# Mutating a nanobody against a HicA toxin

The target is a bacterial addiction module toxin of the HicA family.

Target sequence: MKLPRDVSGRDLVKALCRDWGYRQVHQVGSHIILQTDTPQSHRISIPDHSRLRLGTFSAILRAVAQAKRVSKDDLLRSL

Starting nanobody, numbered sequentially: EVQLVESGGGVVQPGGSLRLSCAASGFTLDRGISYWYRQAAGIERELIASITRTGTTRYADSVKGRFTISRDNSENTMYLQMNSLRAEDTGLYYCVKERPVYGISSESTGVWGQGTLVTVSS

The predicted pose of the binder on its target:
Amino acid sequence: MKLPRDVSGRDLVKALCRDWGYRQVHQVGSHIILQTDTPQSHRISIPDHSRLRLGTFSAILRAVAQAKRVSKDDLLRSL
Amino acid sequence: EVQLVESGGGVVQPGGSLRLSCAASGFTLDRGISYWYRQAAGIERELIASITRTGTTRYADSVKGRFTISRDNSENTMYLQMNSLRAEDTGLYYCVKERPVYGISSESTGVWGQGTLVTVSS
């Protein structure tokens, strides 16, 4: 599955909260702070940009995949 | 109100099998991640299996090849098939499901069952 180029920060936040057990706990400037407690506590910062840079998006997917112990492909199917 | 109820625990000899069930009410199992944890006396809870919305499964090394997680969306139930049971598998088994939480919140996304006891003894 190709990495999409038009994903906004808010789209990513919505998917992570809807399907992946994250909740928004803060916003710090242009960054939305999400928290999950399962399988372990993990906190991640998502830029509230209309179009995420691919490097940033890929790094976020890698961090979430590691924290949730799932593949990037599983995450991409939620978007 | 949301609830998970485990069933199927019991006493079994080493080498035996058990099938645990986790029935959900008040929400559905068809999105997010579902988990099985276990806890032996004096030890922290151990994540042993997970299943994603699309059916991708993951297992702890301690149970891989012996346990199988599955989900039946029409029955709103997930299962843990446990084969080749060993004494070290004895413990309280919990199912866990993540649910969405709206807005800025300190509320946990996880729903936990009460647990079902599995005892493996010769």
């Amino acid at each position: 599955m190709k990495l999409p180029r038009d994903v906004s920060g808010r789209d990513l936040v919505k998917a992570l909260c809807r399907d992946w057990g994250y909740r928004q706990v803060h916003q710090v400037g242009s960054h939305i702070i999400l928290q999950t407690d399962t399988p372990q506590s993990h906190r991640i910062s998502i830029p509230d940009h209309s179009r995420l840079r691919l490097g940033t998006f890929s790094a976020i997917l890698r961090a979430v995949a590691q924290a949730k112990r799932v593949s990037k492909d599983d995450l991409l199917r939620s978007l | 109100e949301v609830q998970l109820v485990e069933s199927g625990g019991g006493v079994v000899q080493p080498g035996g099998s058990l099938r645990l069930s986790c029935a959900a009410s008040g929400f559905t199992l068809d999105r997010g991640i579902s988990y099985w944890y276990r806890q032996a006396a004096g030890i922290e809870r151990e994540l042993i299996a997970s299943i994603t919305r699309t059916g991708t499964t993951r297992y702890a090394d301690s149970v891989k090849g012996r346990f199988t997680i599955s989900r039946d969306n029409s029955e709103n139930t997930m299962y843990l098939q446990m084969n080749s049971l060993r004494a070290e598998d004895t413990g309280l088994y919990y199912c866990v499901k993540e649910r969405p939480v709206y807005g800025i919140s300190s509320e946990s996304t996880g729903v936990w069952g009460q647990g079902t006891l599995v005892t493996v003894s010769s």

All structures and outcomes here are computed predictions, and none has been confirmed by experiment.

## Step 1: Arg58Gln/Thr109Phe

With Arg58Gln in CDR2 and Thr109Phe in CDR3, predicted binding is much weaker than for the starting design, which remains the parent. Originally, Arg58 lies against target Arg69, and Thr109 hydrogen-bonds to the backbone of target Gly21. A phenylalanine side chain cannot make that bond, but the variant cannot be placed reliably, so the cause is uncertain.

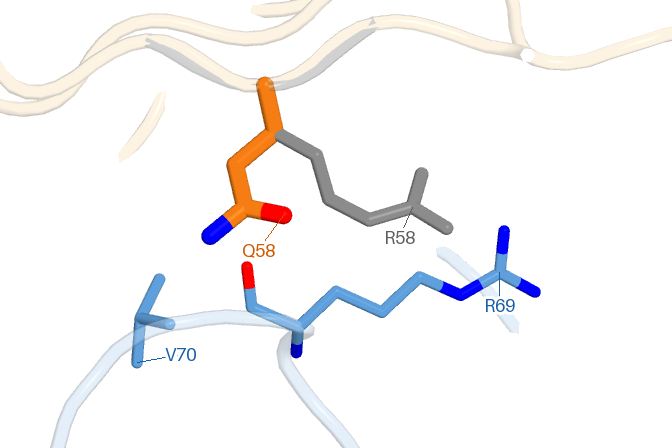
Arg58Gln overlaid on the parent's pose near target Arg69 and Val70, with the old side chain gray, the new one orange and target residues blue. In every panel, a dashed line is a polar contact in that particular model; the description keeps to bonds found in a majority of the models.

## Step 2: Pro100Leu/Gly103Lys

The CDR3 pair Pro100Leu/Gly103Lys is predicted to impair binding severely and is dropped. In the parent, Pro100 rests on target Arg18 and Gly103 grazes target Gln24. The variant has no dependable structure, though replacing a rigid proline and a flexible glycine could reshape the loop.

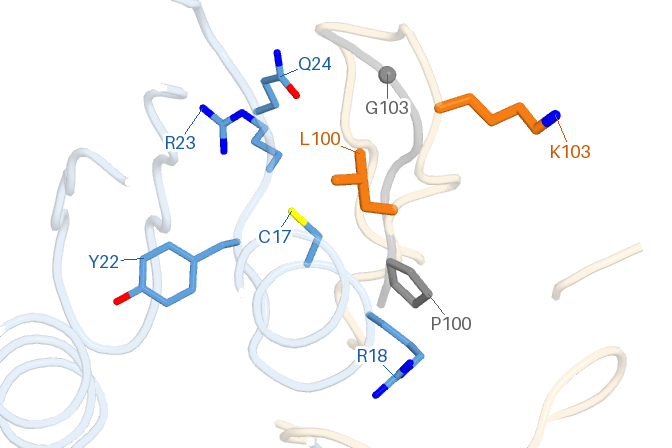
Pro100Leu/Gly103Lys with target Arg18, Arg23 and Gln24.

## Step 3: Arg53His/Ser106Glu

Arg53His/Ser106Glu gives stronger predicted binding and becomes the parent. In CDR2, Arg53 hydrogen-bonds to the backbone of target Arg77, whereas His53 settles against target Asp19 and Trp20. CDR3 position 106 only brushes target Arg23 either way. The compact ring's packing is a plausible explanation, but neither mutation is tested alone.

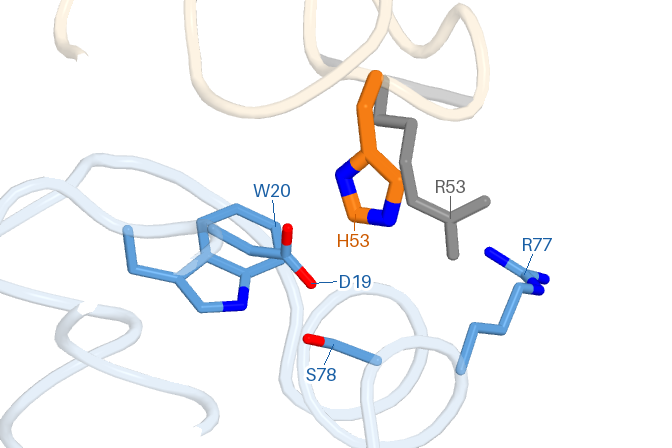
Arg53His among target Asp19, Trp20 and Arg77.

## Step 4: Tyr102Phe/Gly110Ala

Tyr102Phe/Gly110Ala, in CDR3, is predicted to improve binding and is carried forward. Tyr102 hardly reaches target Arg18, while Phe102, lacking the hydroxyl, packs against target Cys17 and Arg18. Ala110 adds a faint contact with target Thr38, and binder Gly32 gains a backbone hydrogen bond with target Asp19. Either mutation could contribute to this apparently closer fit.

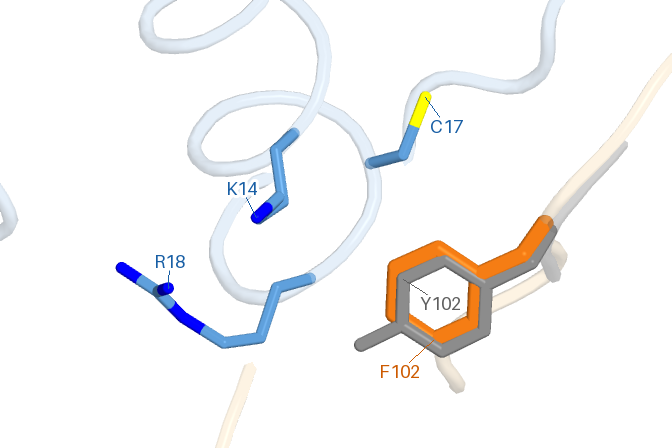
Tyr102Phe beside target Cys17 and Arg18.

## Step 5: Arg58Tyr

Arg58Tyr leaves predicted binding essentially unchanged, so the parent stays. Arg58 lies along target Arg69 and hydrogen-bonds to its backbone. Tyrosine also packs against and hydrogen-bonds to that residue, suggesting that a large polar side chain can serve here without a charge.

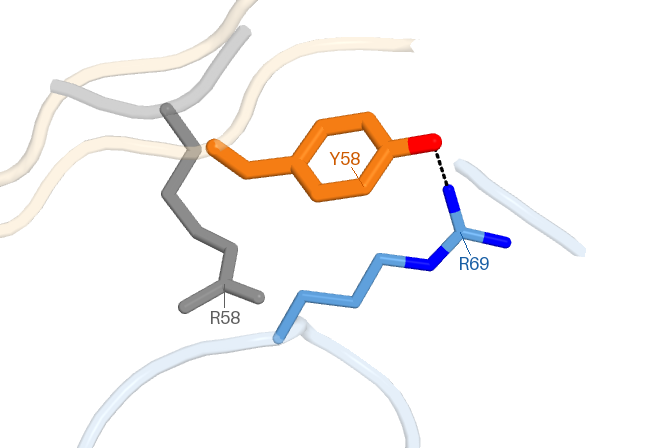
Arg58Tyr beside target Arg69.

## Step 6: Arg31Asn/Gly103Tyr

Predicted binding is weaker with Arg31Asn/Gly103Tyr, and the pair is set aside. In CDR1, Arg31 forms a salt bridge with target Asp19 and leans on target Arg18 despite their like charges. The short, neutral Asn31 scarcely reaches either, while Tyr103 only skims target Gln24, as glycine does. Binder Glu98 also loses its salt bridge to target Lys68. The lost charge pairs may explain the decline, though the two mutations' shares are unknown.

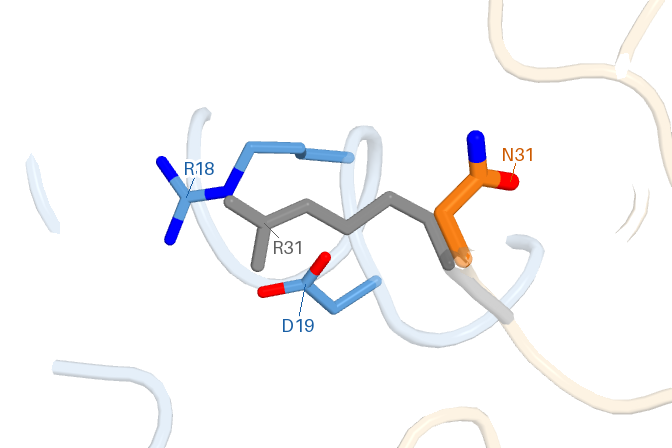
Arg31Asn with target Arg18 and Asp19.

## Step 7: Arg58Gln

On its own, Arg58Gln is predicted to impair binding and is not kept. Glutamine gives up the hydrogen bond and most of the contact with target Arg69. Since tyrosine is tolerated, lost contact is a likelier cause than lost charge.

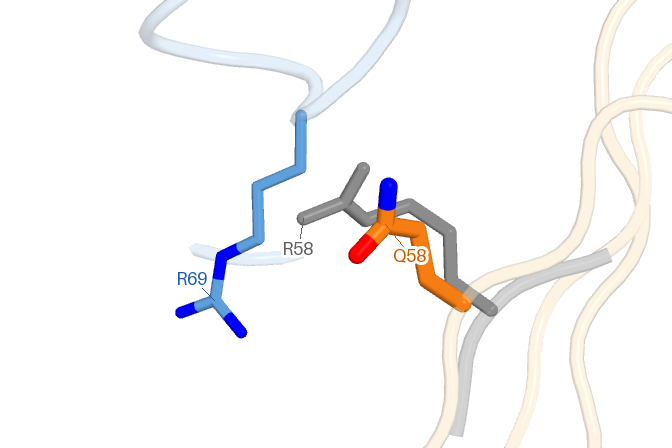
Arg58Gln beside target Arg69.

## Step 8: His53Pro/Glu98Leu

His53Pro/Glu98Leu makes predicted binding far weaker and is discarded. Glu98, in CDR3, hydrogen-bonds to target Thr38 and pairs with target Lys68. Leucine sits against target Trp20, Gly21 and Thr38 but can make neither polar interaction. Pro53 meanwhile loses most of histidine's packing, so both changes may be costly.

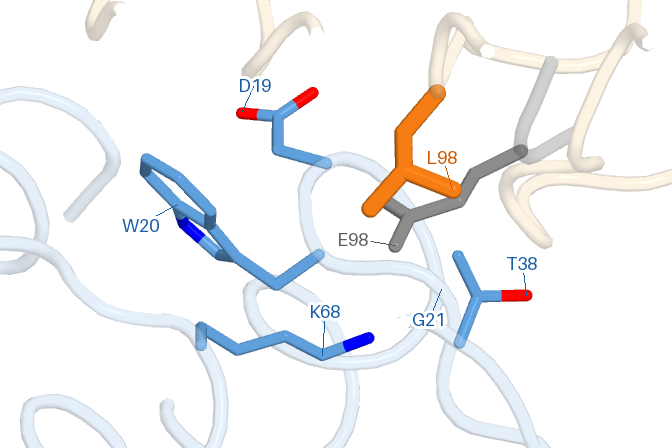
Glu98Leu among target Trp20, Gly21, Thr38 and Lys68.

## Step 9: Glu98Lys

Glu98Lys is predicted to impair binding greatly, so glutamate stays. No trustworthy complex emerges, but the mutation replaces the acidic partner of target Lys68 with another positive charge, probably turning attraction into repulsion.

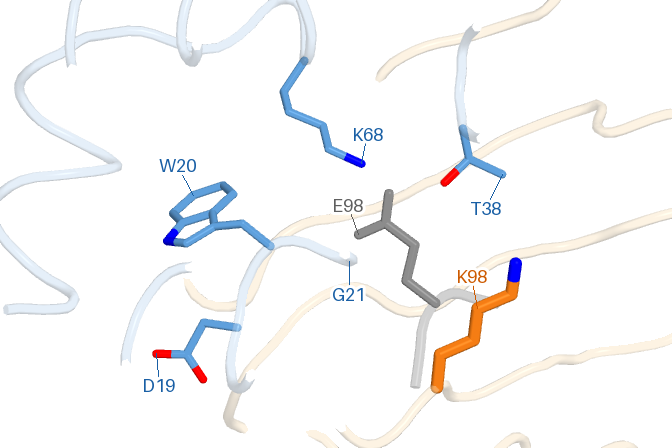
Glu98Lys with target Gly21, Thr38 and Lys68.

## Step 10: His53Glu

With His53Glu, predicted binding is much weaker, and the parent is retained. Histidine's packing against target Asp19 and Trp20 disappears, and a carboxylate now sits close to that same aspartate. Repulsion is a likely cause, and the backbone bond between binder Gly32 and target Asp19 is lost too.

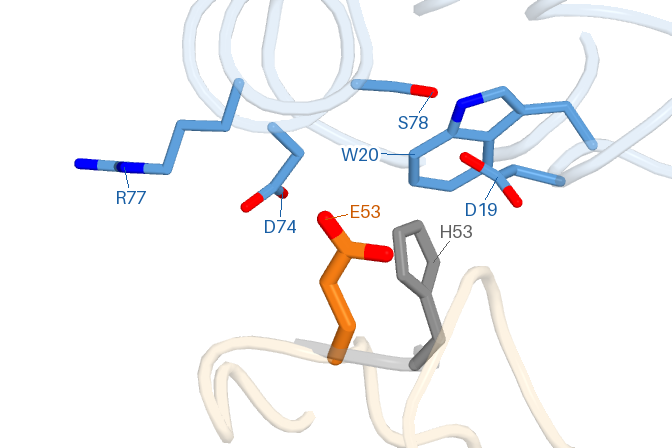
His53Glu near target Asp19, Trp20 and Asp74.

## Step 11: Val96Ile/Glu107Tyr

Val96Ile/Glu107Tyr, in CDR3, yields weaker predicted binding and is left behind. Position 96 stays in marginal contact with target Thr38, while position 107 goes from grazing target Arg23 to a backbone hydrogen bond with it. These local contacts do not explain the result, although binder Gly32 again loses its bond to target Asp19.

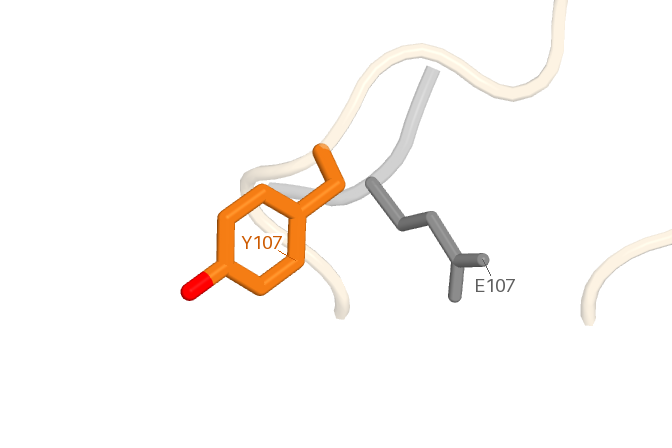
Glu107Tyr, with no target residue near enough to be drawn.

## Step 12: Ile104Val

Predicted binding is about the same with Ile104Val, which is not adopted. Both side chains at this CDR3 position rest on target Gln24, so isoleucine's extra carbon seems to add little.

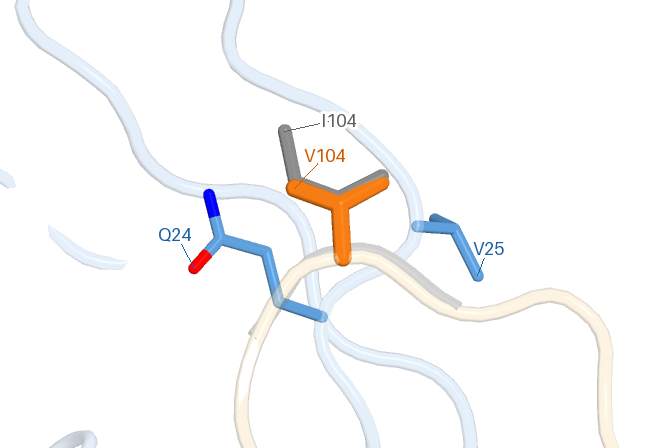
Ile104Val beside target Gln24 and Val25.

## Step 13: Thr56Val/Glu98Met

Thr56Val/Glu98Met is predicted to impair binding sharply and is dropped. Valine lacks the hydroxyl through which Thr56, in CDR2, bonds to target Asp74, and methionine cannot form Glu98's salt bridge to target Lys68. Either loss could matter, but the variant's placement is too uncertain to show new contacts.

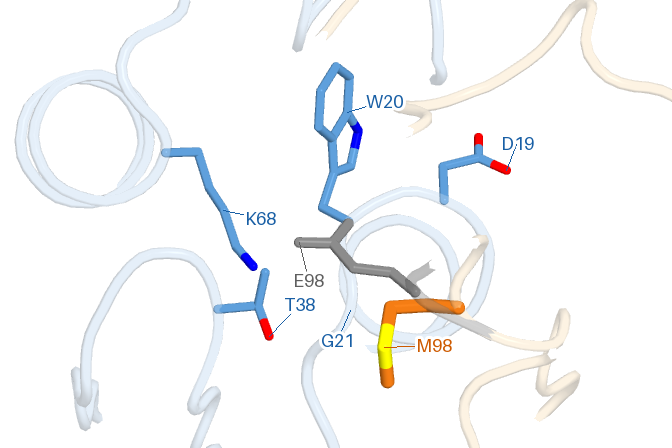
Glu98Met with target Gly21, Thr38 and Lys68.

## Step 14: Arg31Trp

Arg31Trp gives far weaker predicted binding, so arginine remains. The bulky, neutral ring loses both the salt bridge to target Asp19 and the packing against target Arg18, and binder His53 also slips off that aspartate. As in step 6, the position appears to need a long, positive side chain.

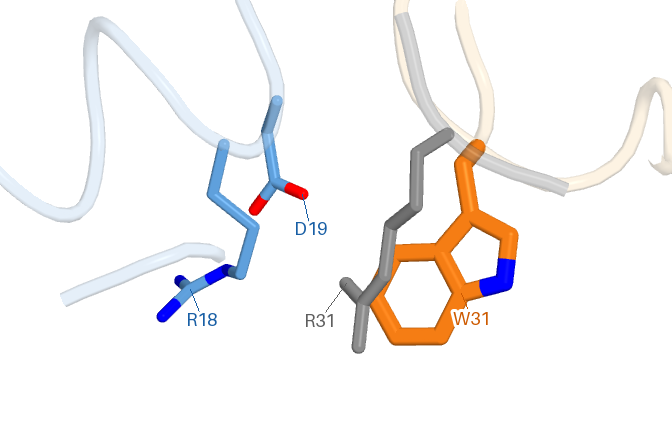
Arg31Trp beside target Arg18 and Asp19.

## Step 15: Ile33Met

With Ile33Met in CDR1, predicted binding is stronger, and the variant becomes the parent. Isoleucine contacts target Trp20 and Lys68, whereas methionine spans target Trp20 and Val70. Its flexible, unbranched chain may fit this hydrophobic patch better. Binder Arg58 also shifts from target Arg69 to Val70 and gains a salt bridge with target Asp74, so part of the benefit may be indirect.

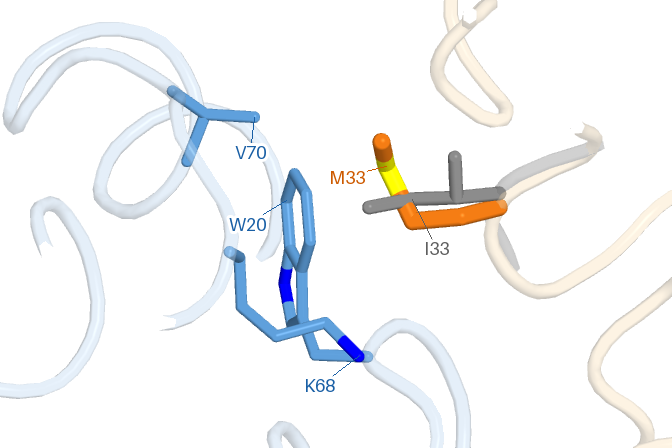
Ile33Met among target Trp20, Lys68 and Val70.

## Step 16: Tyr35Asn/Arg58Ile

Tyr35Asn/Arg58Ile is predicted to impair binding heavily and is not kept. In CDR1, Tyr35 covers target Thr38 and Pro39, while the smaller asparagine makes no lasting contact. Ile58 touches target Arg69 instead of Val70 and cannot pair with target Asp74. Lost ring packing and the lost salt bridge may both contribute.

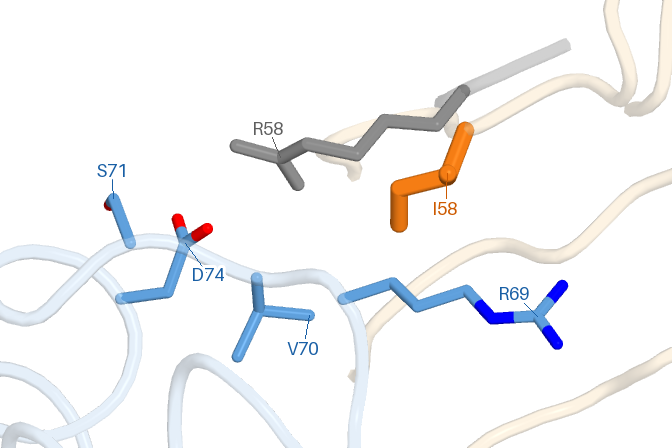
Arg58Ile near target Arg69, Val70 and Asp74.

## What this target wants from a binder

The best design is the step 15 variant, carrying Ile33Met/Arg53His/Tyr102Phe/Ser106Glu/Gly110Ala. Its predicted binding is much stronger than that of the starting design, and its interface is modelled with confidence.

Final sequence: EVQLVESGGGVVQPGGSLRLSCAASGFTLDRGMSYWYRQAAGIERELIASITHTGTTRYADSVKGRFTISRDNSENTMYLQMNSLRAEDTGLYYCVKERPVFGISEESTAVWGQGTLVTVSS

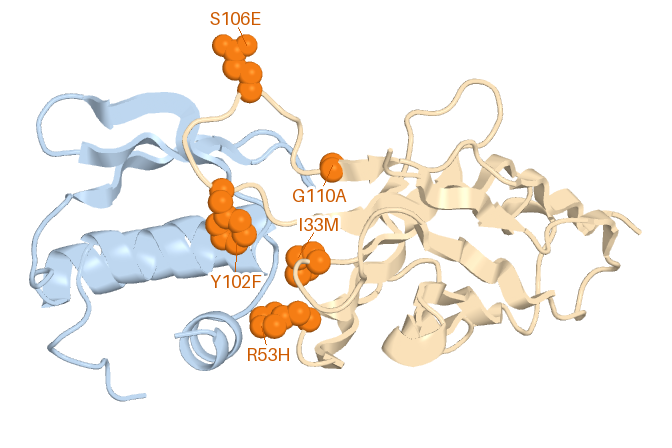
The final complex, with the target pale blue, the binder pale orange and side chains that differ from the start as orange spheres.

The predictions favor complementary charges at three binder positions: Arg31 for target Asp19, Glu98 for target Lys68, and Arg58 for target Asp74. Position 58 also accepts tyrosine in an earlier parent, where it faces target Arg69.

Around these pairs, they favor close packing: a flexible hydrophobic Met33 and a compact His53 on target Trp20, and aromatic Tyr35 and Phe102 on target Pro39 and Arg18, respectively. Binder Pro100 adds packing, and Thr56 and Thr109 supply hydrogen bonds. Support for positions 35, 56, 100, 102 and 109 comes only from paired mutations.

The predictions argue against an acid at binder position 53, a positive or hydrophobic replacement for Glu98, a neutral replacement for Arg31, and glutamine at position 58.